# Fitting a minibinder to an Xre-like antitoxin domain

The surface this binder covers combines a helix bearing both charged and hydrophobic side chains, the loop leading into it, and a stretch near the N-terminus. It belongs to an antitoxin Xre-like helix-turn-helix domain-containing protein from Gammaproteobacteria. All structures and binding outcomes here are predicted by computation, not measured.

Target sequence: MSANFEQLLQPHSTEPGSLLPVIFNIFSLWRLTGQQQMTLLGLSNEKTLYNWKNQPEKAKLTRDCLERASYILGIHRALQILFPDEAQSDQWVHVVNDNPLFDGSAPVDKMLGGLVVDLAVVREHLDSQLS

Starting binder, 66 residues: MEEFVREIAEAETLEELFEALKRIAEKMKERGYTAEDFKEAFKKSGLTPELQRFFAEGIEELLERQ

The two are predicted to dock like this:
Amino acid sequence: MSANFEQLLQPHSTEPGSLLPVIFNIFSLWRLTGQQQMTLLGLSNEKTLYNWKNQPEKAKLTRDCLERASYILGIHRALQILFPDEAQSDQWVHVVNDNPLFDGSAPVDKMLGGLVVDLAVVREHLDSQLS
Amino acid sequence: MEEFVREIAEAETLEELFEALKRIAEKMKERGYTAEDFKEAFKKSGLTPELQRFFAEGIEELLERQ
Repeated sequence: MSANFEQLLQPHSTEPGSLLPVIFNIFSLWRLTGQQQMTLLGLSNEKTLYNWKNQPEKAKLTRDCLERASYILGIHRALQILFPDEAQSDQWVHVVNDNPLFDGSAPVDKMLGGLVVDLAVVREHLDSQLS
Repeated sequence: MEEFVREIAEAETLEELFEALKRIAEKMKERGYTAEDFKEAFKKSGLTPELQRFFAEGIEELLERQ
């Protein structure tokens, strides 16, 4: 579900509804460190993260990074549907989860595995709970 | 529809991608293509299923806003 696809892809995208501003807002809600944000986006250069935060309209996303962003958006949207309480929704990634997918850890630890598939399996887990 | 797949693959910036999708939506509207026609063409594009879904959602939204 893409509630505002046109906003996500606006030129000169410093607007709050544009892709990178939305992604960084999600990262702020999840209280992620800069290193964790790099891991989720598949970035290896801190200057890239810094530049994207300061000049998101000039970012050139690889297909890998765009796919990661799509999963991150989907995870956040699924959480908002599953948990109407915003505090519970934003905390979910940090709460130790006994589902075997998470190996006794918090979901964010699985997401931080570094691979696109780490995001995909969390997204699929959450999507299964919506239908 | 192969030209639309190529336009998306060649876009490097978010601005280029948005403009490509806008042009594609306008041409699809003019030619009577549906979002389903787009989805069918993109199954053979080499894009991952997640990116196919992302772009298909974008096209659906742009077509509905007209």

In the starting model, binder helix 4 lies against target L66, E67, S70 and Y71, while the loop before binder helix 2 meets target K60. Every change is made in the binder, on the best design so far, which is initially this starting sequence.

## 1. R53Y

Problem: What does R53Y, in helix 4, do to binding?

Solution: Predicted binding is reduced, and the starting design stays. R53 sits near target R123, so removing its positive charge might relieve repulsion, yet the tyrosine variant cannot be placed reliably. That contact does not explain the loss.

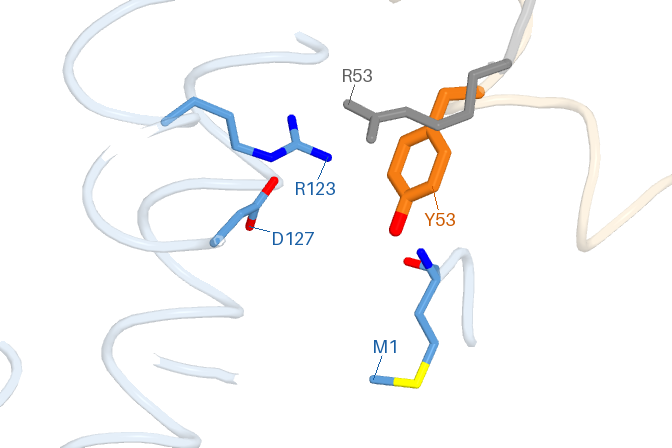
R53Y is laid onto the earlier design's pose near target M1, R123 and D127, with the old side chain gray, the new one orange and target residues blue. Here and below, any dashes link polar atoms that lie close in one sampled model; the discussion ignores those that don't recur across predictions.

## 2. F55A

Problem: How does F55A, also in helix 4, fare?

Solution: It is predicted to bind worse and is dropped. F55 rests against target L66, whereas the alanine variant has no dependable pose. A methyl group probably cannot fill the ring's share of this hydrophobic patch.

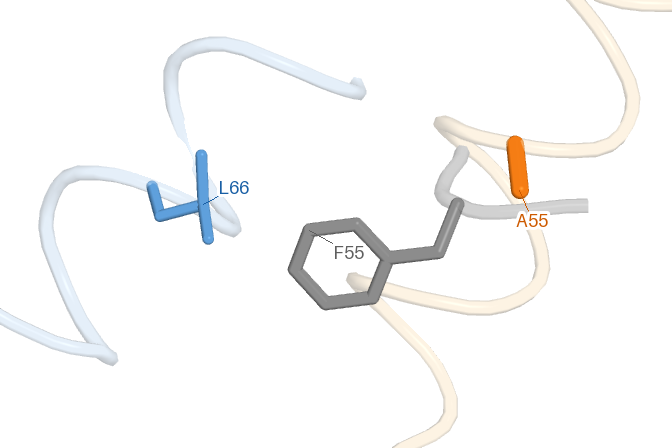
F55A is shown beside target L66.

## 3. A9Y/F18I/T48N

Problem: What follows from A9Y/F18I/T48N, in helix 1, helix 2 and the loop before helix 4?

Solution: The combination is expected to reduce affinity and is set aside. Originally, A9 makes a backbone hydrogen bond to target R63, F18 touches target L9, and T48 hydrogen-bonds to target E67. The variant's placement is uncertain, and no single change can be blamed.

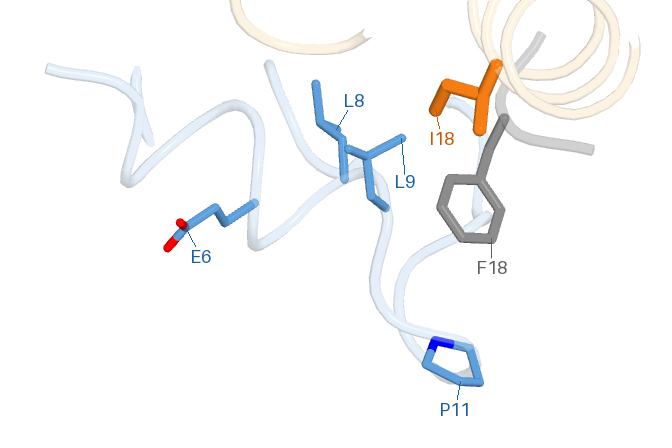
F18I is shown with target E6, L8, L9 and P11.

## 4. L51V

Problem: How does L51V, in helix 4, compare with the best design so far?

Solution: It is predicted to bind worse, so leucine stays. L51 nestles among target R63, L66 and E67; with valine, no clear binding mode emerges. Valine is shorter and less suited to helices, and either property could matter.

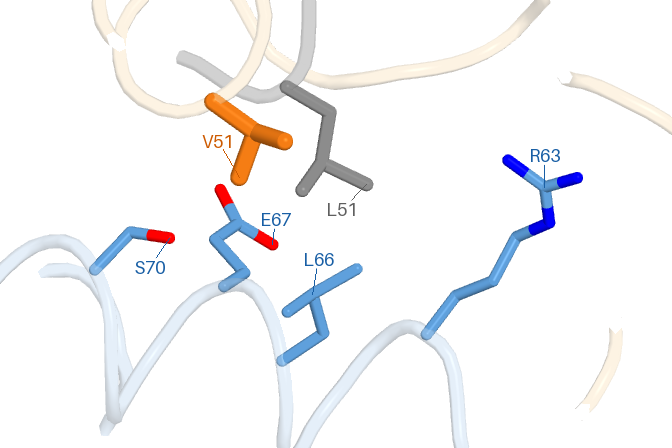
L51V is shown among target R63, L66, E67 and S70.

## 5. L21D

Problem: What is the effect of L21D in helix 2?

Solution: Predicted binding is reduced, and the change is discarded. L21 only grazes target F5, yet the variant lacks a reliable pose. So light a contact suggests that leucine may mainly support the binder's own fold.

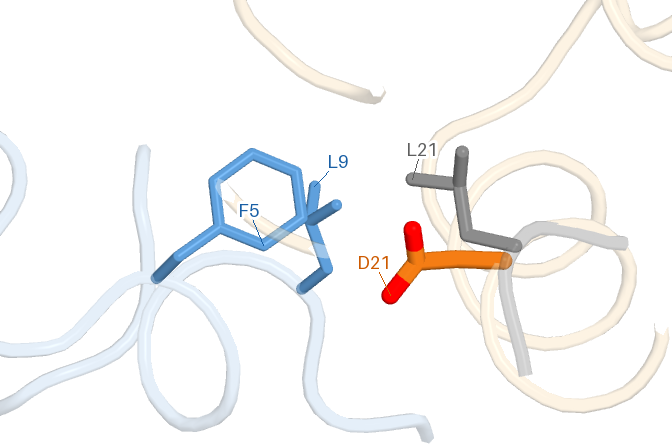
L21D is laid onto the earlier design's pose near target F5 and L9.

## 6. L21A

Problem: What does L21A do at the same position?

Solution: It too is expected to reduce affinity, so L21 remains. Its pose is again uncertain. Since alanine is uncharged and favors helices, the loss of leucine's hydrophobic bulk is a likelier common cause than aspartate's charge.

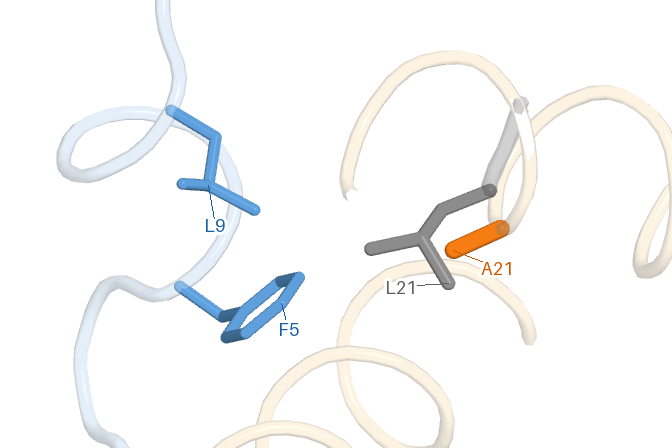
L21A is laid onto the earlier design's pose near target F5 and L9.

## 7. L47F

Problem: How does L47F, in the loop before helix 4, affect binding?

Solution: Predicted binding is greatly improved, making this the best design so far. L47 has no consistent target contact, but F47 lies against target R63. An aromatic face suits arginine's flat, charged group and may anchor the loop.

Further away, binder L62 gains packing against target T14, and binder R65 gains a hydrogen bond to it. In this model, binder F18 lies on target E15 and P16.

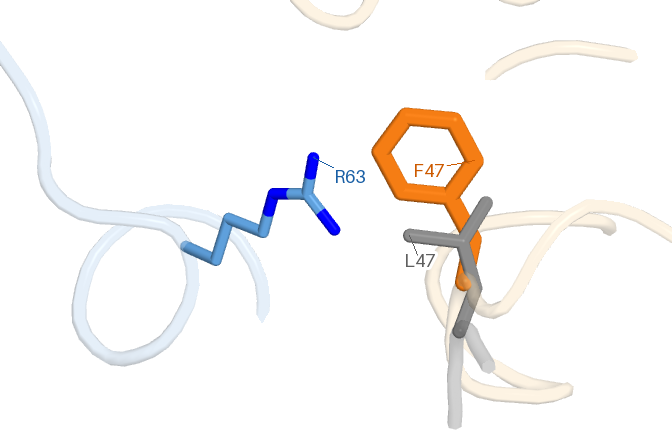
L47F is shown beside target R63.

## 8. F18L

Problem: With F47 in place, what does F18L in helix 2 do?

Solution: The variant is predicted to bind worse and is not kept. The pose shifts, and L18 meets target E6 and L9 instead of E15 and P16. Binder L21 and F54 pick up target F5, but binder T13 leaves target K58, and binder L14 loses both target L20 and a backbone hydrogen bond with target A59. The ring seems to help hold helix 2 in position.

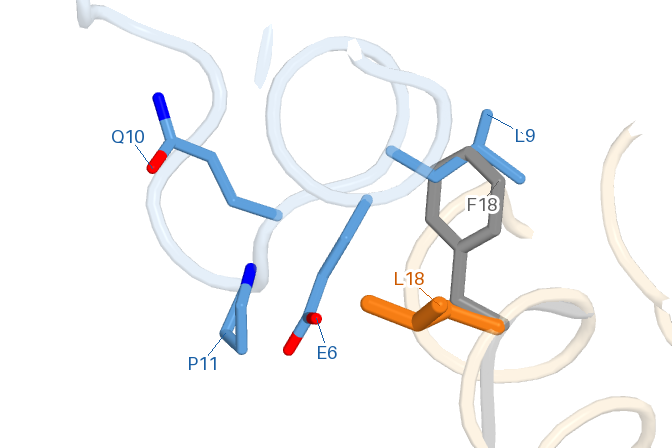
F18L is shown near target E6, L9, Q10 and P11, with the old binder laid onto the new pose.

## 9. F18R

Problem: How does F18R fare at that position?

Solution: Predicted binding is sharply reduced, so F18 stays. No trustworthy arrangement replaces the ring's packing on target E15 and P16. Although arginine could pair with glutamate, this result and the leucine variant suggest a preference for an aromatic ring, a common partner for proline.

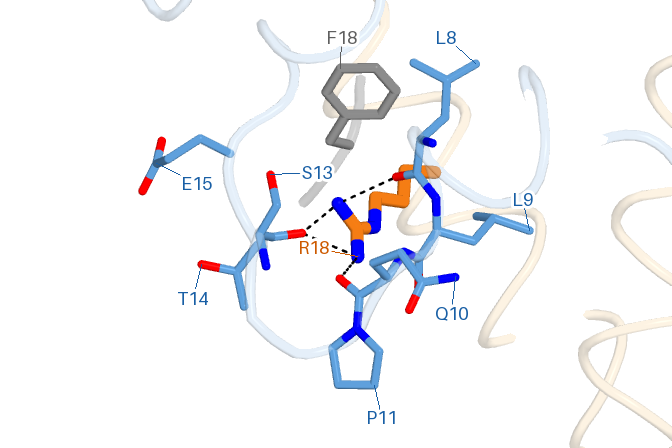
F18R is shown with target residues including L9, P11, T14 and E15.

## 10. F54I

Problem: What happens with F54I in helix 4?

Solution: It is predicted to bind far worse and is dropped. F54 spans target H12, L19, L66 and S70, while the variant cannot be placed with confidence. Isoleucine is also hydrophobic, so the ring's reach and shape probably matter.

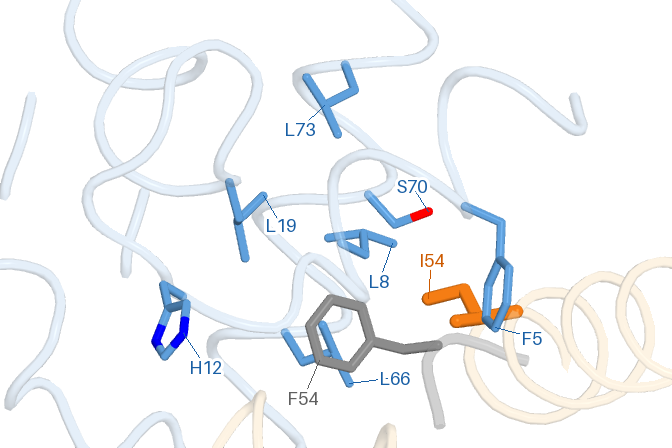
F54I is shown with target residues including H12, L19, L66 and S70.

## 11. F54D

Problem: What does F54D do there?

Solution: It is expected to reduce affinity greatly, and F54 is retained. The model offers no firm pose. Aspartate would probably underfill the site and put a charge beside target L19 and L66.

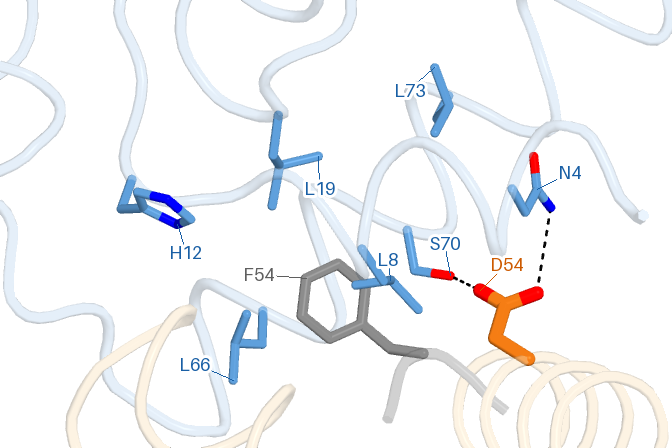
F54D is shown with target residues including H12, L19, L66 and L73.

## 12. E12D/L17F/R65N

Problem: What comes of E12D/L17F/R65N, in the first loop, helix 2 and helix 4?

Solution: Predicted binding is strongly reduced, and none of the changes is kept. Beforehand, E12 forms a salt bridge with target K60, L17 brushes target L66, and R65 hydrogen-bonds to target T14. The shorter side chains might fall short, or F17 might crowd its neighbors, but the pose is unresolved and the effects cannot be separated.

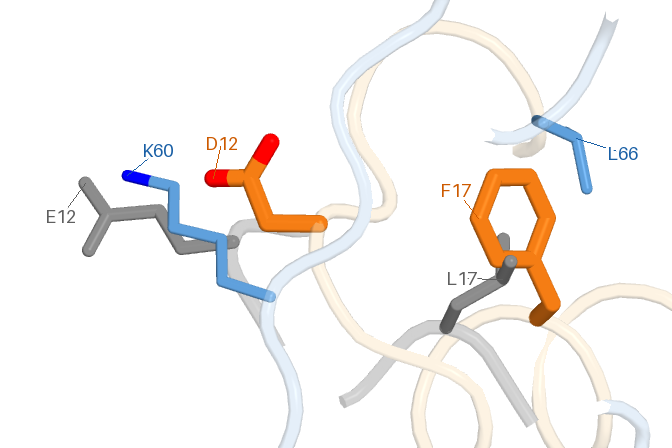
E12D and L17F are shown with target K60 and L66.

## 13. F54H

Problem: How does F54H, in helix 4, compare with the best design so far?

Solution: It is predicted to bind much worse, so phenylalanine stays. Histidine keeps a ring but yields no convincing pose. Together with isoleucine and aspartate, it suggests that the site by target L19 and L66 needs a side chain at once large, flat and nonpolar.

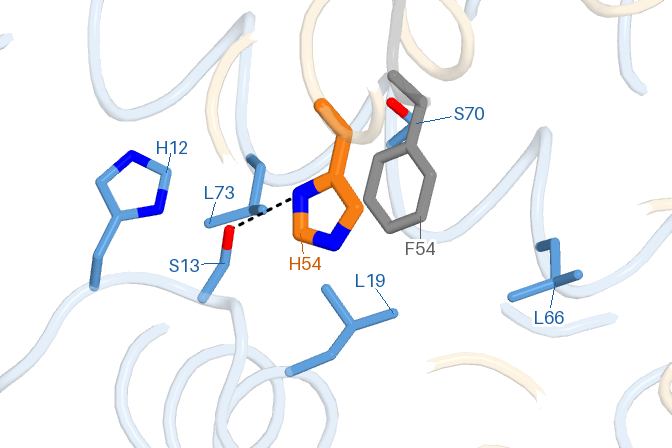
F54H is shown with target residues including H12, L19, L66 and S70.

## 14. E15K/T48S/G58R

Problem: What comes of E15K/T48S/G58R, in helix 2, the loop before helix 4 and helix 4 itself?

Solution: The combination is expected to enhance affinity greatly and becomes the best design so far. Where G58 only skims target H12, R58 lies along target H12 and T14 and hydrogen-bonds to the backbone of target S13.

K15 gives up the glutamate's contact with target P16 and its salt bridge with target K58. It keeps the backbone hydrogen bond with target E57 and now also packs against that residue. S48 preserves the hydrogen bond to target E67 without threonine's packing.

Elsewhere, binder K22 gains a salt bridge with target E15, and binder E57 trades one with target R77 for contact with target H12. The reach of R58 is a plausible contributor, but no variant isolates it.

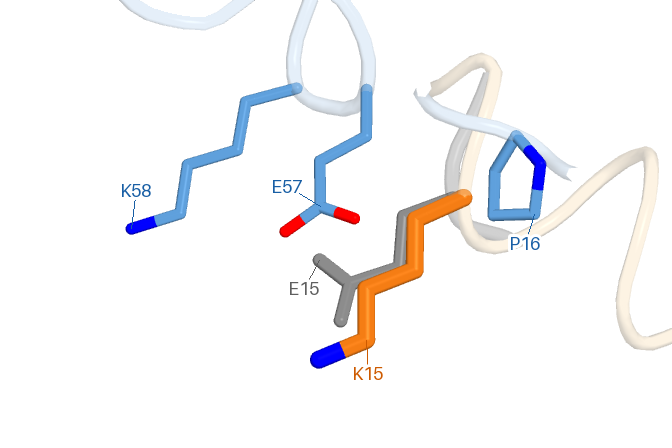
Binder E15K is shown with target P16, E57 and K58.

## 15. G46W

Problem: With those changes carried forward, what does G46W do in the loop before helix 4?

Solution: Predicted binding is greatly reduced, so glycine stays. G46 lightly touches target R63, and W46 finds no lasting partner. Binder R65 gains a salt bridge with target E15 but loses its packing on target T14. Binder E57 leaves target H12, and binder R58 approaches the like-charged target R77. Glycine may permit a loop shape that positions helix 4.

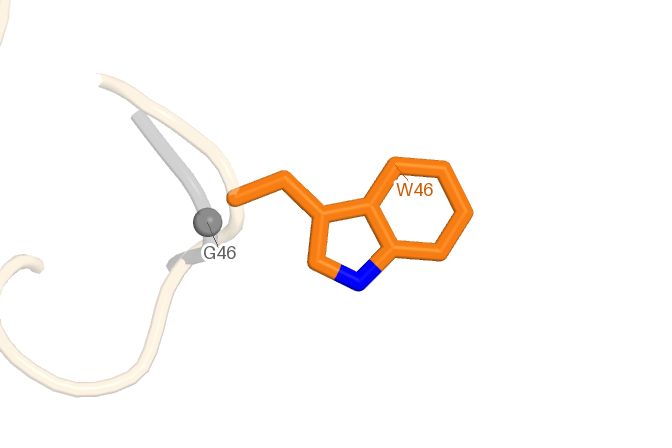
G46W is shown with no target residue close enough to be drawn.

## 16. E50M

Problem: How does E50M, in helix 4, fare?

Solution: It is predicted to bind far worse and is set aside. E50 fits against target E67, S70 and Y71, with a hydrogen bond to S70 and a salt bridge to target R123. The variant has no reliable placement, probably because methionine offers similar length without the carboxylate for those polar contacts.

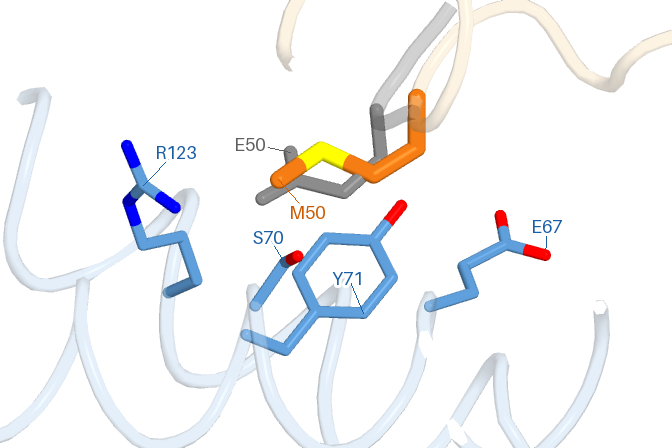
E50M is shown among target E67, S70, Y71 and R123.

## 17. E12W

Problem: What is the effect of E12W in the first loop?

Solution: It is expected to reduce affinity sharply, so E12 remains. Tryptophan cannot reproduce the salt bridge with target K60, and the complex becomes uncertain. Lost charge pairing, added bulk or both may be responsible.

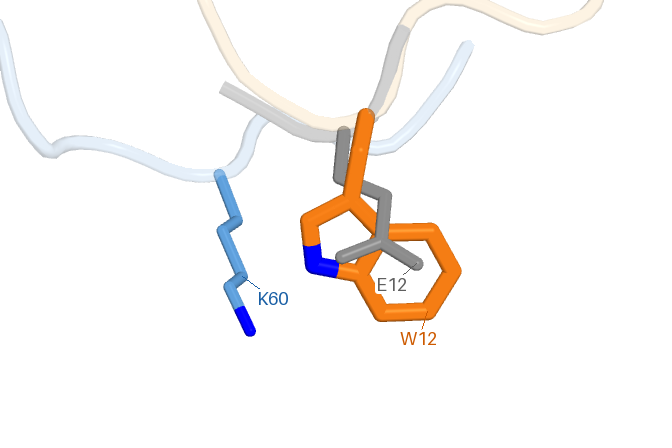
E12W is shown beside target K60.

## What the predictions favor

The best design overall carries E15K/L47F/T48S/G58R. It has a confidently modelled interface and is predicted to bind far better than the start.

Final sequence: MEEFVREIAEAETLKELFEALKRIAEKMKERGYTAEDFKEAFKKSGFSPELQRFFAERIEELLERQ

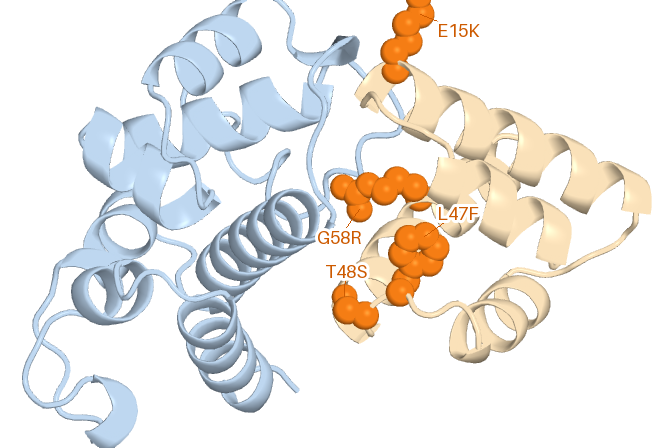
The final complex is shown with the target pale blue, the binder pale orange and the side chains that differ from the start as orange spheres.

The predictions favor a hydrophobic center in which binder L51, F54 and F55 surround target L66. Phenylalanine is also favored at binder position 47, against target R63, and at 18, against target E15 and P16.

Around this center, they favor glutamates at binder positions 12 and 50, paired with target K60 and R123 respectively. Binder K15, S48 and R58 are supported as a set, with R58 joining L62 and R65 along the target loop around T14.

They disfavor shrinking the hydrophobic anchors, making them polar, or replacing those two glutamates with nonpolar side chains. They also favor leaving binder L21, G46 and R53 alone: a residue whose target contact looks slight or even repulsive can still matter to predicted binding.